Shaping a minibinder against a Streptomyces winged helix-turn-helix regulator

The surface that the binder covers is made of helices, short strands and their adjoining loops, and it is rich in arginine and lysine. It belongs to a winged helix-turn-helix transcriptional regulator from an unclassified Streptomyces, and the sequence used may be just one domain of that protein. The binder is a helical chain of 87 residues. All structures here are computed, and each gain or loss in binding is a model's estimate, not a measurement.

Target sequence: MTRSRAHDPNVCGVTAAIAVIDGKWKTALLWTLETGPRRPGEMRRMLPGLTEKVLTQALREMEEDGLVLREVHDVRPLKTVYSLTGFGRDLCAALAPLSDWGHRRLDGMAARVPVETAVRQDL

Starting binder sequence: SETEALFERLKELAVRAGQSGDASELFDYAARVLSPEFFEIFENAVFLFWQLVVEAEEKGEELTADLLERLFDIGFADFMEEYRKAQ

Co-folded model of the target and the binder:
Amino acid sequence: MTRSRAHDPNVCGVTAAIAVIDGKWKTALLWTLETGPRRPGEMRRMLPGLTEKVLTQALREMEEDGLVLREVHDVRPLKTVYSLTGFGRDLCAALAPLSDWGHRRLDGMAARVPVETAVRQDL
Amino acid sequence: SETEALFERLKELAVRAGQSGDASELFDYAARVLSPEFFEIFENAVFLFWQLVVEAEEKGEELTADLLERLFDIGFADFMEEYRKAQ
């Protein structure tokens, strides 16, 4: 709970959740880790436009918020691997219905495209 | 040596990246001169270097060339050792 303090009774749970995923890349990074541990280079290649500095800053913040675990494997050559914590996986699960809602909205914005079964984003 | 010349070129480009925030030139050079195997080791070294740079910025340190050279030496230590062993 590095960035979290005791809950402010005037902050709703949704607002608190949005604060930890605020920013351009954090939800995308969560999804890259949903299918398993990844090296930073893999995550960068999966997310075109993400720079090394922004990746580093986002991962540091997510680690501070308890969403990801960083491991530096002490075998040569050194290998840095990120994975979701249990708390990070819980957040991904909580975001799944919101992602589905968002996809249905995007489908509804397309001209003359019926709202069909949305492609579900895997967590 | 050619190995040390490579390391000095990488350091120069990493220092520029630390000052500009843009590592494109560093990656372009590394992609041209490193095998795929060593490019992966290089990627991890760049990540370690950036962790040190971001940490330094958070502490309010000025990102001088001297500081960035020291951070390069720390972050790329494993890469340089592995590269030398392969020569």

At the outset, the binder's third helix makes most of the contacts, with help from the second and fourth. Each step alters the baseline, meaning the best design so far, and is judged against it.

The first step changes Phe47 to Asp and Gln51 to Ile, both in the binder's third helix. Phe47 lies against the target's Pro40, Thr56, Leu59, Thr80 and Tyr82, and Gln51 against Thr56. The variant ranks higher and becomes the baseline. Asp47 retains only Pro40, while Ile51 rests on the target's Arg70 and Thr80, and the binder's Glu55 gains a salt bridge to Arg70. An added acid and a branched hydrophobic group plausibly suit this basic surface, though their effects cannot be separated.

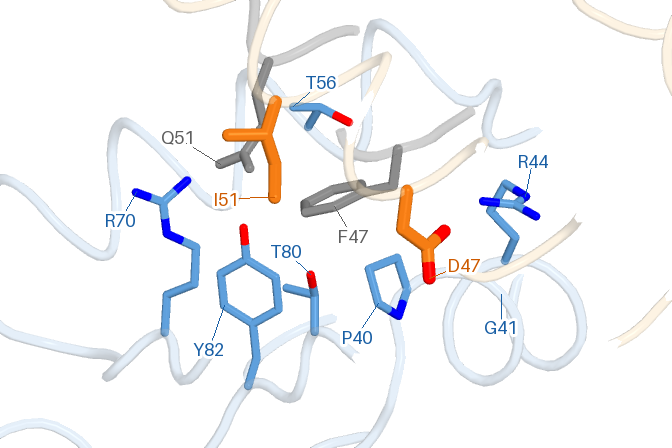
Phe47 to Asp and Gln51 to Ile near target Pro40, Thr56, Arg70 and Thr80, with old side chains gray, new ones orange and target residues blue. These views use one predicted model apiece and draw its polar contacts as dashes; the discussion ignores those that don't recur across predictions.

Further along that helix, Glu57 forms a salt bridge with the target's Lys53. Changing Glu57 to Tyr gives a design that scores far below the baseline. The tyrosine only grazes the target's Gln57, and the binder's Asn44 and Glu81 lose contacts too. A neutral ring seems a poor substitute for an acid facing a lysine.

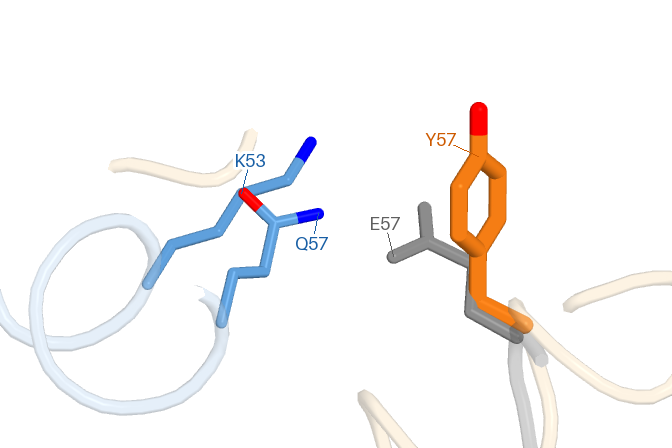
Glu57 to Tyr, with target Lys53 and Gln57.

The next step combines Glu55 to Ile with Glu58 to Pro. These third-helix glutamates pair with the target's Arg70 and Arg60, respectively. Binding is predicted to be worse. Ile55 just brushes Arg60, and Pro58 has no stable partner. The lost salt bridges could be responsible, as could proline's tendency to disrupt a helix.

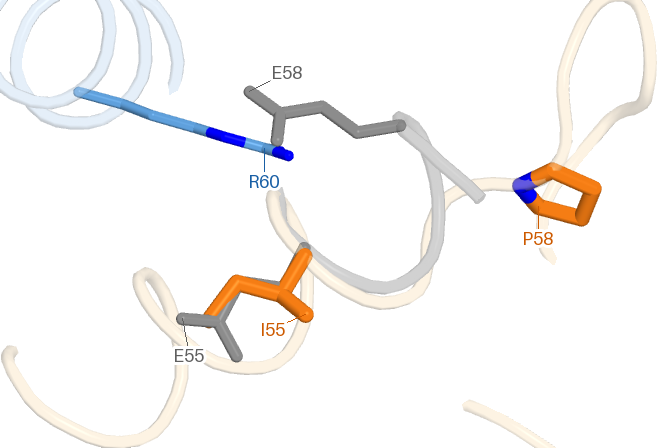
Glu55 to Ile and Glu58 to Pro near target Arg60, with the old binder laid onto the new pose.

In the fourth helix, binder Asp78 makes a salt bridge with the target's Arg76 and a hydrogen bond to the backbone of its Leu78. With Asp78 to Glu, the design ranks about level, and the baseline stands. The glutamate keeps both interactions and also leans on Arg76 and Pro77, suggesting that the site accepts an acid of either length.

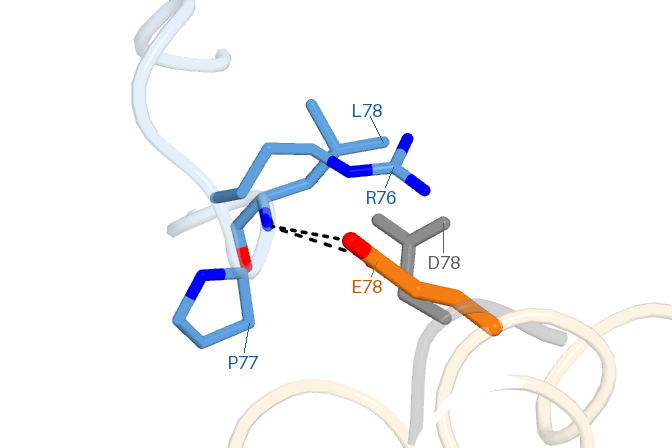
Asp78 to Glu, with target Arg76, Pro77 and Leu78.

Asp78 to Lys reverses the charge of the same residue, the partner of target Arg76 and Leu78. This variant ranks lower. The lysine finds no lasting contact, and the binder's Glu81 also loses its bridge to Arg76. An amine presumably fits badly because it repels arginine and cannot accept the backbone hydrogen bond.

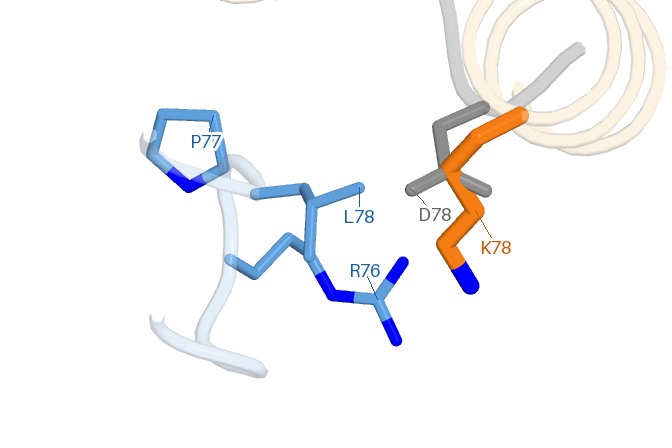
Asp78 to Lys, with target Arg76, Pro77 and Leu78.

Glu57 to Arg and Glu81 to Arg then arrive together, replacing the acids paired with the target's Lys53 and Arg76. The design is predicted to bind far worse. The model cannot place the binder with confidence, so no new contacts can be described. Repulsion from the basic surface is a likely cause, though neither change can be singled out.

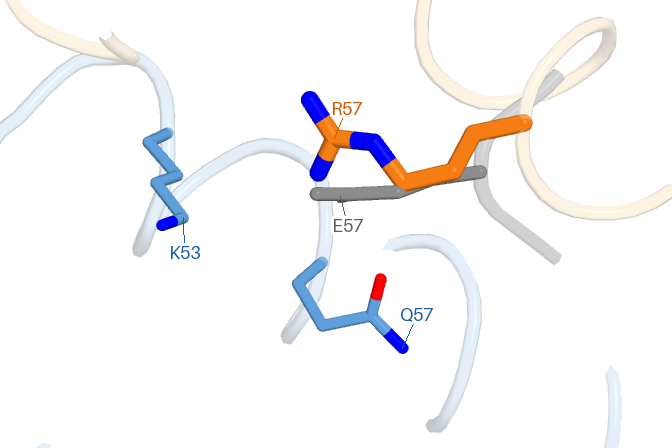
Glu57 to Arg, with target Lys53 and Gln57.

Leu48, in the binder's third helix, sits against the target's Leu78. The change of Leu48 to Lys scores below the baseline. Lys48 makes no consistent contact, and the binder's Glu55, Asp78 and Glu81 lose links to Arg70, Leu78 and Arg76, respectively. Trading a hydrophobic contact for a positive charge may unsettle this whole edge of the interface.

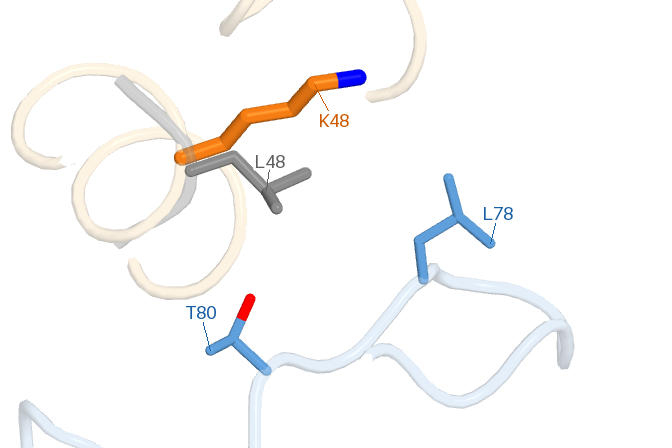
Leu48 to Lys, with target Leu78 and Thr80.

Asp78 to Val puts a small hydrophobic group in place of the acid that holds target Arg76 and the Leu78 backbone. The result ranks lower. Valine does not engage the target in any steady way. Taken with the glutamate and lysine variants, this suggests that the position needs a carboxylate, and that merely avoiding positive charge is not enough.

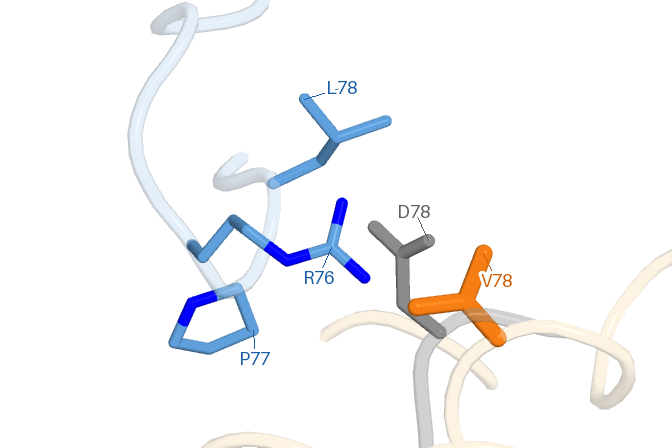
Asp78 to Val, with target Arg76, Pro77 and Leu78.

Glu57 to Phe again replaces the binder's partner for target Lys53. Predicted binding is much worse. The ring has no stable contact, and both the Glu55 bridge to Arg70 and the Asp78 bond to the Leu78 backbone disappear. Since phenylalanine and tyrosine fare alike, the missing acid probably matters more than the choice of ring.

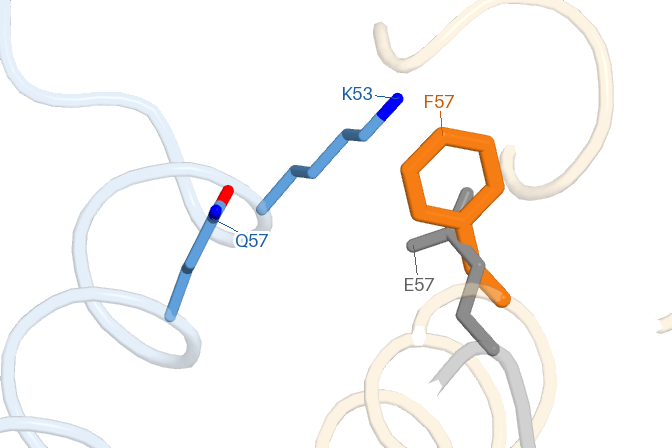
Glu57 to Phe, with target Lys53 and Gln57.

Near the start of the third helix, Glu40 pairs with the target's Arg39. When the change is Glu40 to Trp, the design scores below the baseline. The tryptophan lies against Arg39, but the salt bridge is gone, as is the one between binder Glu81 and target Arg76. Contact with a large ring apparently does not repay those losses.

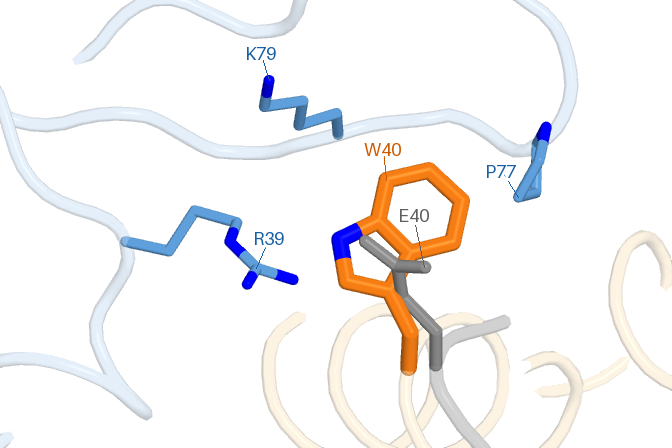
Glu40 to Trp, with target Arg39, Pro77 and Lys79.

Ala23 to His enlarges a residue in a binder loop that touches the target's Glu52. The variant ranks far lower. Histidine keeps that contact and adds a hydrogen bond to the target's Arg44, so its own contacts do not explain the drop. Elsewhere, binder Asp47 comes close to the like-charged Glu52 and Glu81 loses Arg76, hinting that the extra bulk shifts the binder unfavorably.

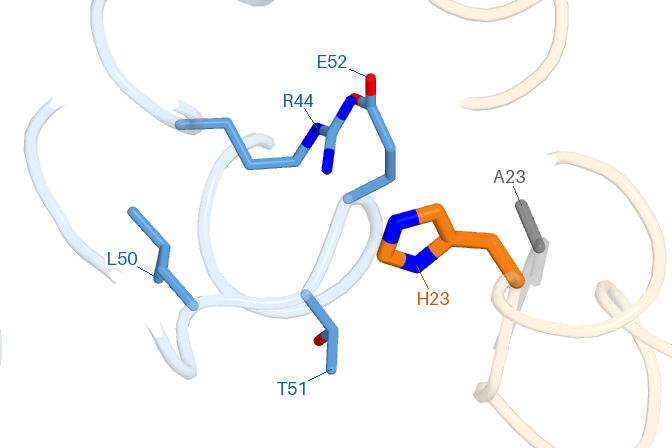
Ala23 to His, with target Arg44, Leu50, Thr51 and Glu52.

Asn44, in the third helix, touches the target's Leu78 and hydrogen bonds to its backbone. With Asn44 to Tyr, the design is predicted to bind better, and it becomes the baseline. The ring lies against the target's Arg39, Pro77 and Lys79. Arg39 now pairs with binder Glu43 and Asp47 instead of Glu40, while Glu81 loses Arg76. The gain may come from the broad ring covering the proline and the long basic side chains, together with the rearranged salt bridges.

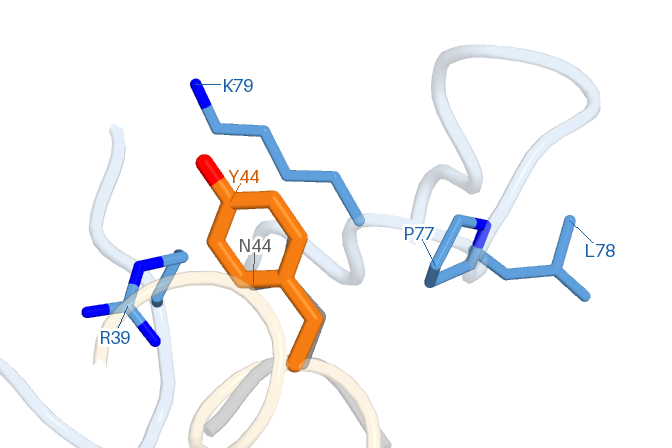
Asn44 to Tyr, with target Arg39, Pro77, Leu78 and Lys79.

Trp50 to Phe shrinks the third-helix ring that rests on the target's Glu52, Lys53 and Thr56. This design scores above the baseline and replaces it. Phenylalanine touches the same residues, while binder Phe27 gains contact with Arg44 and Glu81 recovers its bridge to Arg76. The smaller ring may let the surrounding binder settle more comfortably.

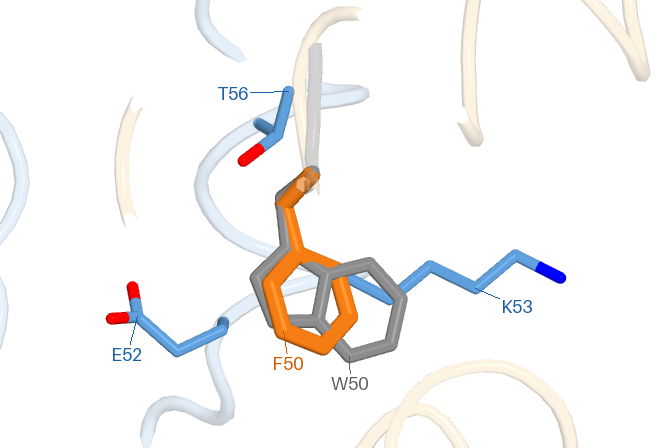
Trp50 to Phe, with target Glu52, Lys53 and Thr56.

The following step joins Gly21 to Ser with Val54 to Tyr. Gly21, in a binder loop, makes backbone-to-backbone hydrogen bonds with the target's Glu52 and Lys53, and Val54, in the third helix, contacts Thr56 and Gln57. The pair ranks much lower. Ser21 only skims Thr51 and Lys53, and its neighbors Asp22 and Ala23 lose their contacts. Tyr54 extends to Arg60, while binder Glu55 trades Arg70 for Arg60. The loop may need glycine's close approach, but the bulky tyrosine could equally be at fault.

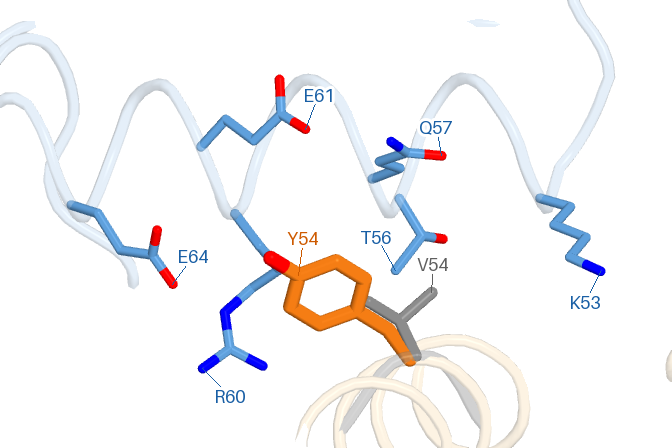
Val54 to Tyr, with target Lys53, Thr56, Gln57 and Arg60.

Glu57 to Tyr recurs, now on a baseline carrying Tyr44 and Phe50, where Glu57 still pairs with target Lys53. It scores below that baseline, though by less than before. The tyrosine makes only glancing contact with the target's Lys53 and Gln57. The preference for an acid here appears to survive changes elsewhere.

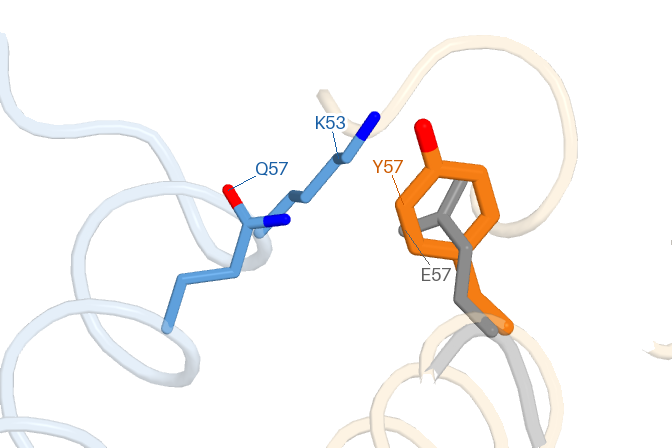
Glu57 to Tyr, with target Lys53 and Gln57.

In the second helix, Phe27 lies against the target's Arg44 and Glu52. Changing Phe27 to Glu leaves predicted binding essentially unchanged, and the baseline is retained. The glutamate forms a salt bridge with Arg44 but sits near the negative Glu52, so attraction and repulsion may roughly cancel.

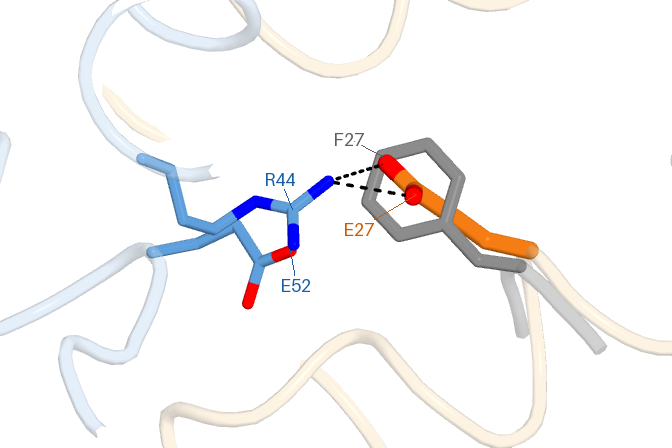
Phe27 to Glu, with target Arg44 and Glu52.

Leu63 to Ile alters a binder loop residue that scarcely reaches the target's Lys53. The variant scores about the same, and the change is not kept. Isoleucine has no regular contact with the target, which fits a position that contributes little to the interface.

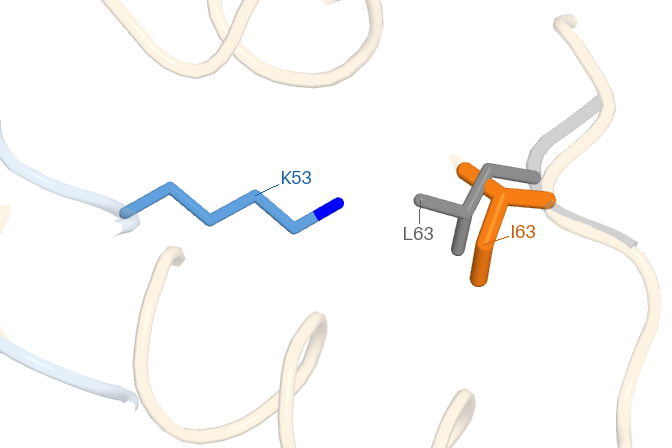
Leu63 to Ile, with target Lys53.

The best design overall carries Asn44 to Tyr, Phe47 to Asp, Trp50 to Phe and Gln51 to Ile, all in the third helix. It ranks far higher than the starting design, and the model is confident of its interface.

Final binder sequence: SETEALFERLKELAVRAGQSGDASELFDYAARVLSPEFFEIFEYAVDLFFILVVEAEEKGEELTADLLERLFDIGFADFMEEYRKAQ

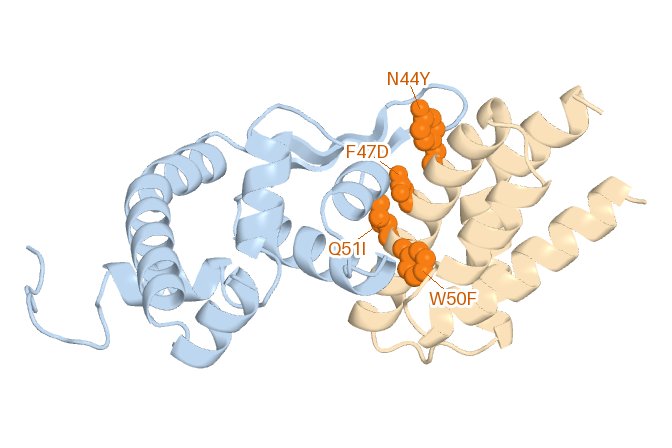
The final complex, with the target pale blue, the binder pale orange and side chains that differ from the start as orange spheres.

Against this target, the predictions favor a binder that meets basic residues with acids. The evidence is clearest for binder Glu57 opposite Lys53, and for Asp or Glu at binder position 78 opposite Arg76 and the Leu78 backbone. In the final model, Glu43 also pairs with Arg39 and Arg45, Asp47 with Arg39, Glu55 with Arg70, Glu58 with Arg60 and Glu81 with Arg76, though none of these is tested alone.

Among those charges, the predictions favor aromatic and hydrophobic side chains at particular binder positions: tyrosine at 44 over the target's Arg39, Pro77 and Lys79, phenylalanine rather than tryptophan at 50, and leucine rather than lysine at 48. Ile51 is supported only jointly with Asp47. The binder loop beside target Glu52 and Lys53 seems best left small, with Ala23 and, less certainly, Gly21, while positions 27 and 63 tolerate the alternatives tried. The predictions disfavor adding positive charge, exchanging a paired acid for a ring or hydrophobic group, and crowding that loop, even when the larger residue makes a new contact.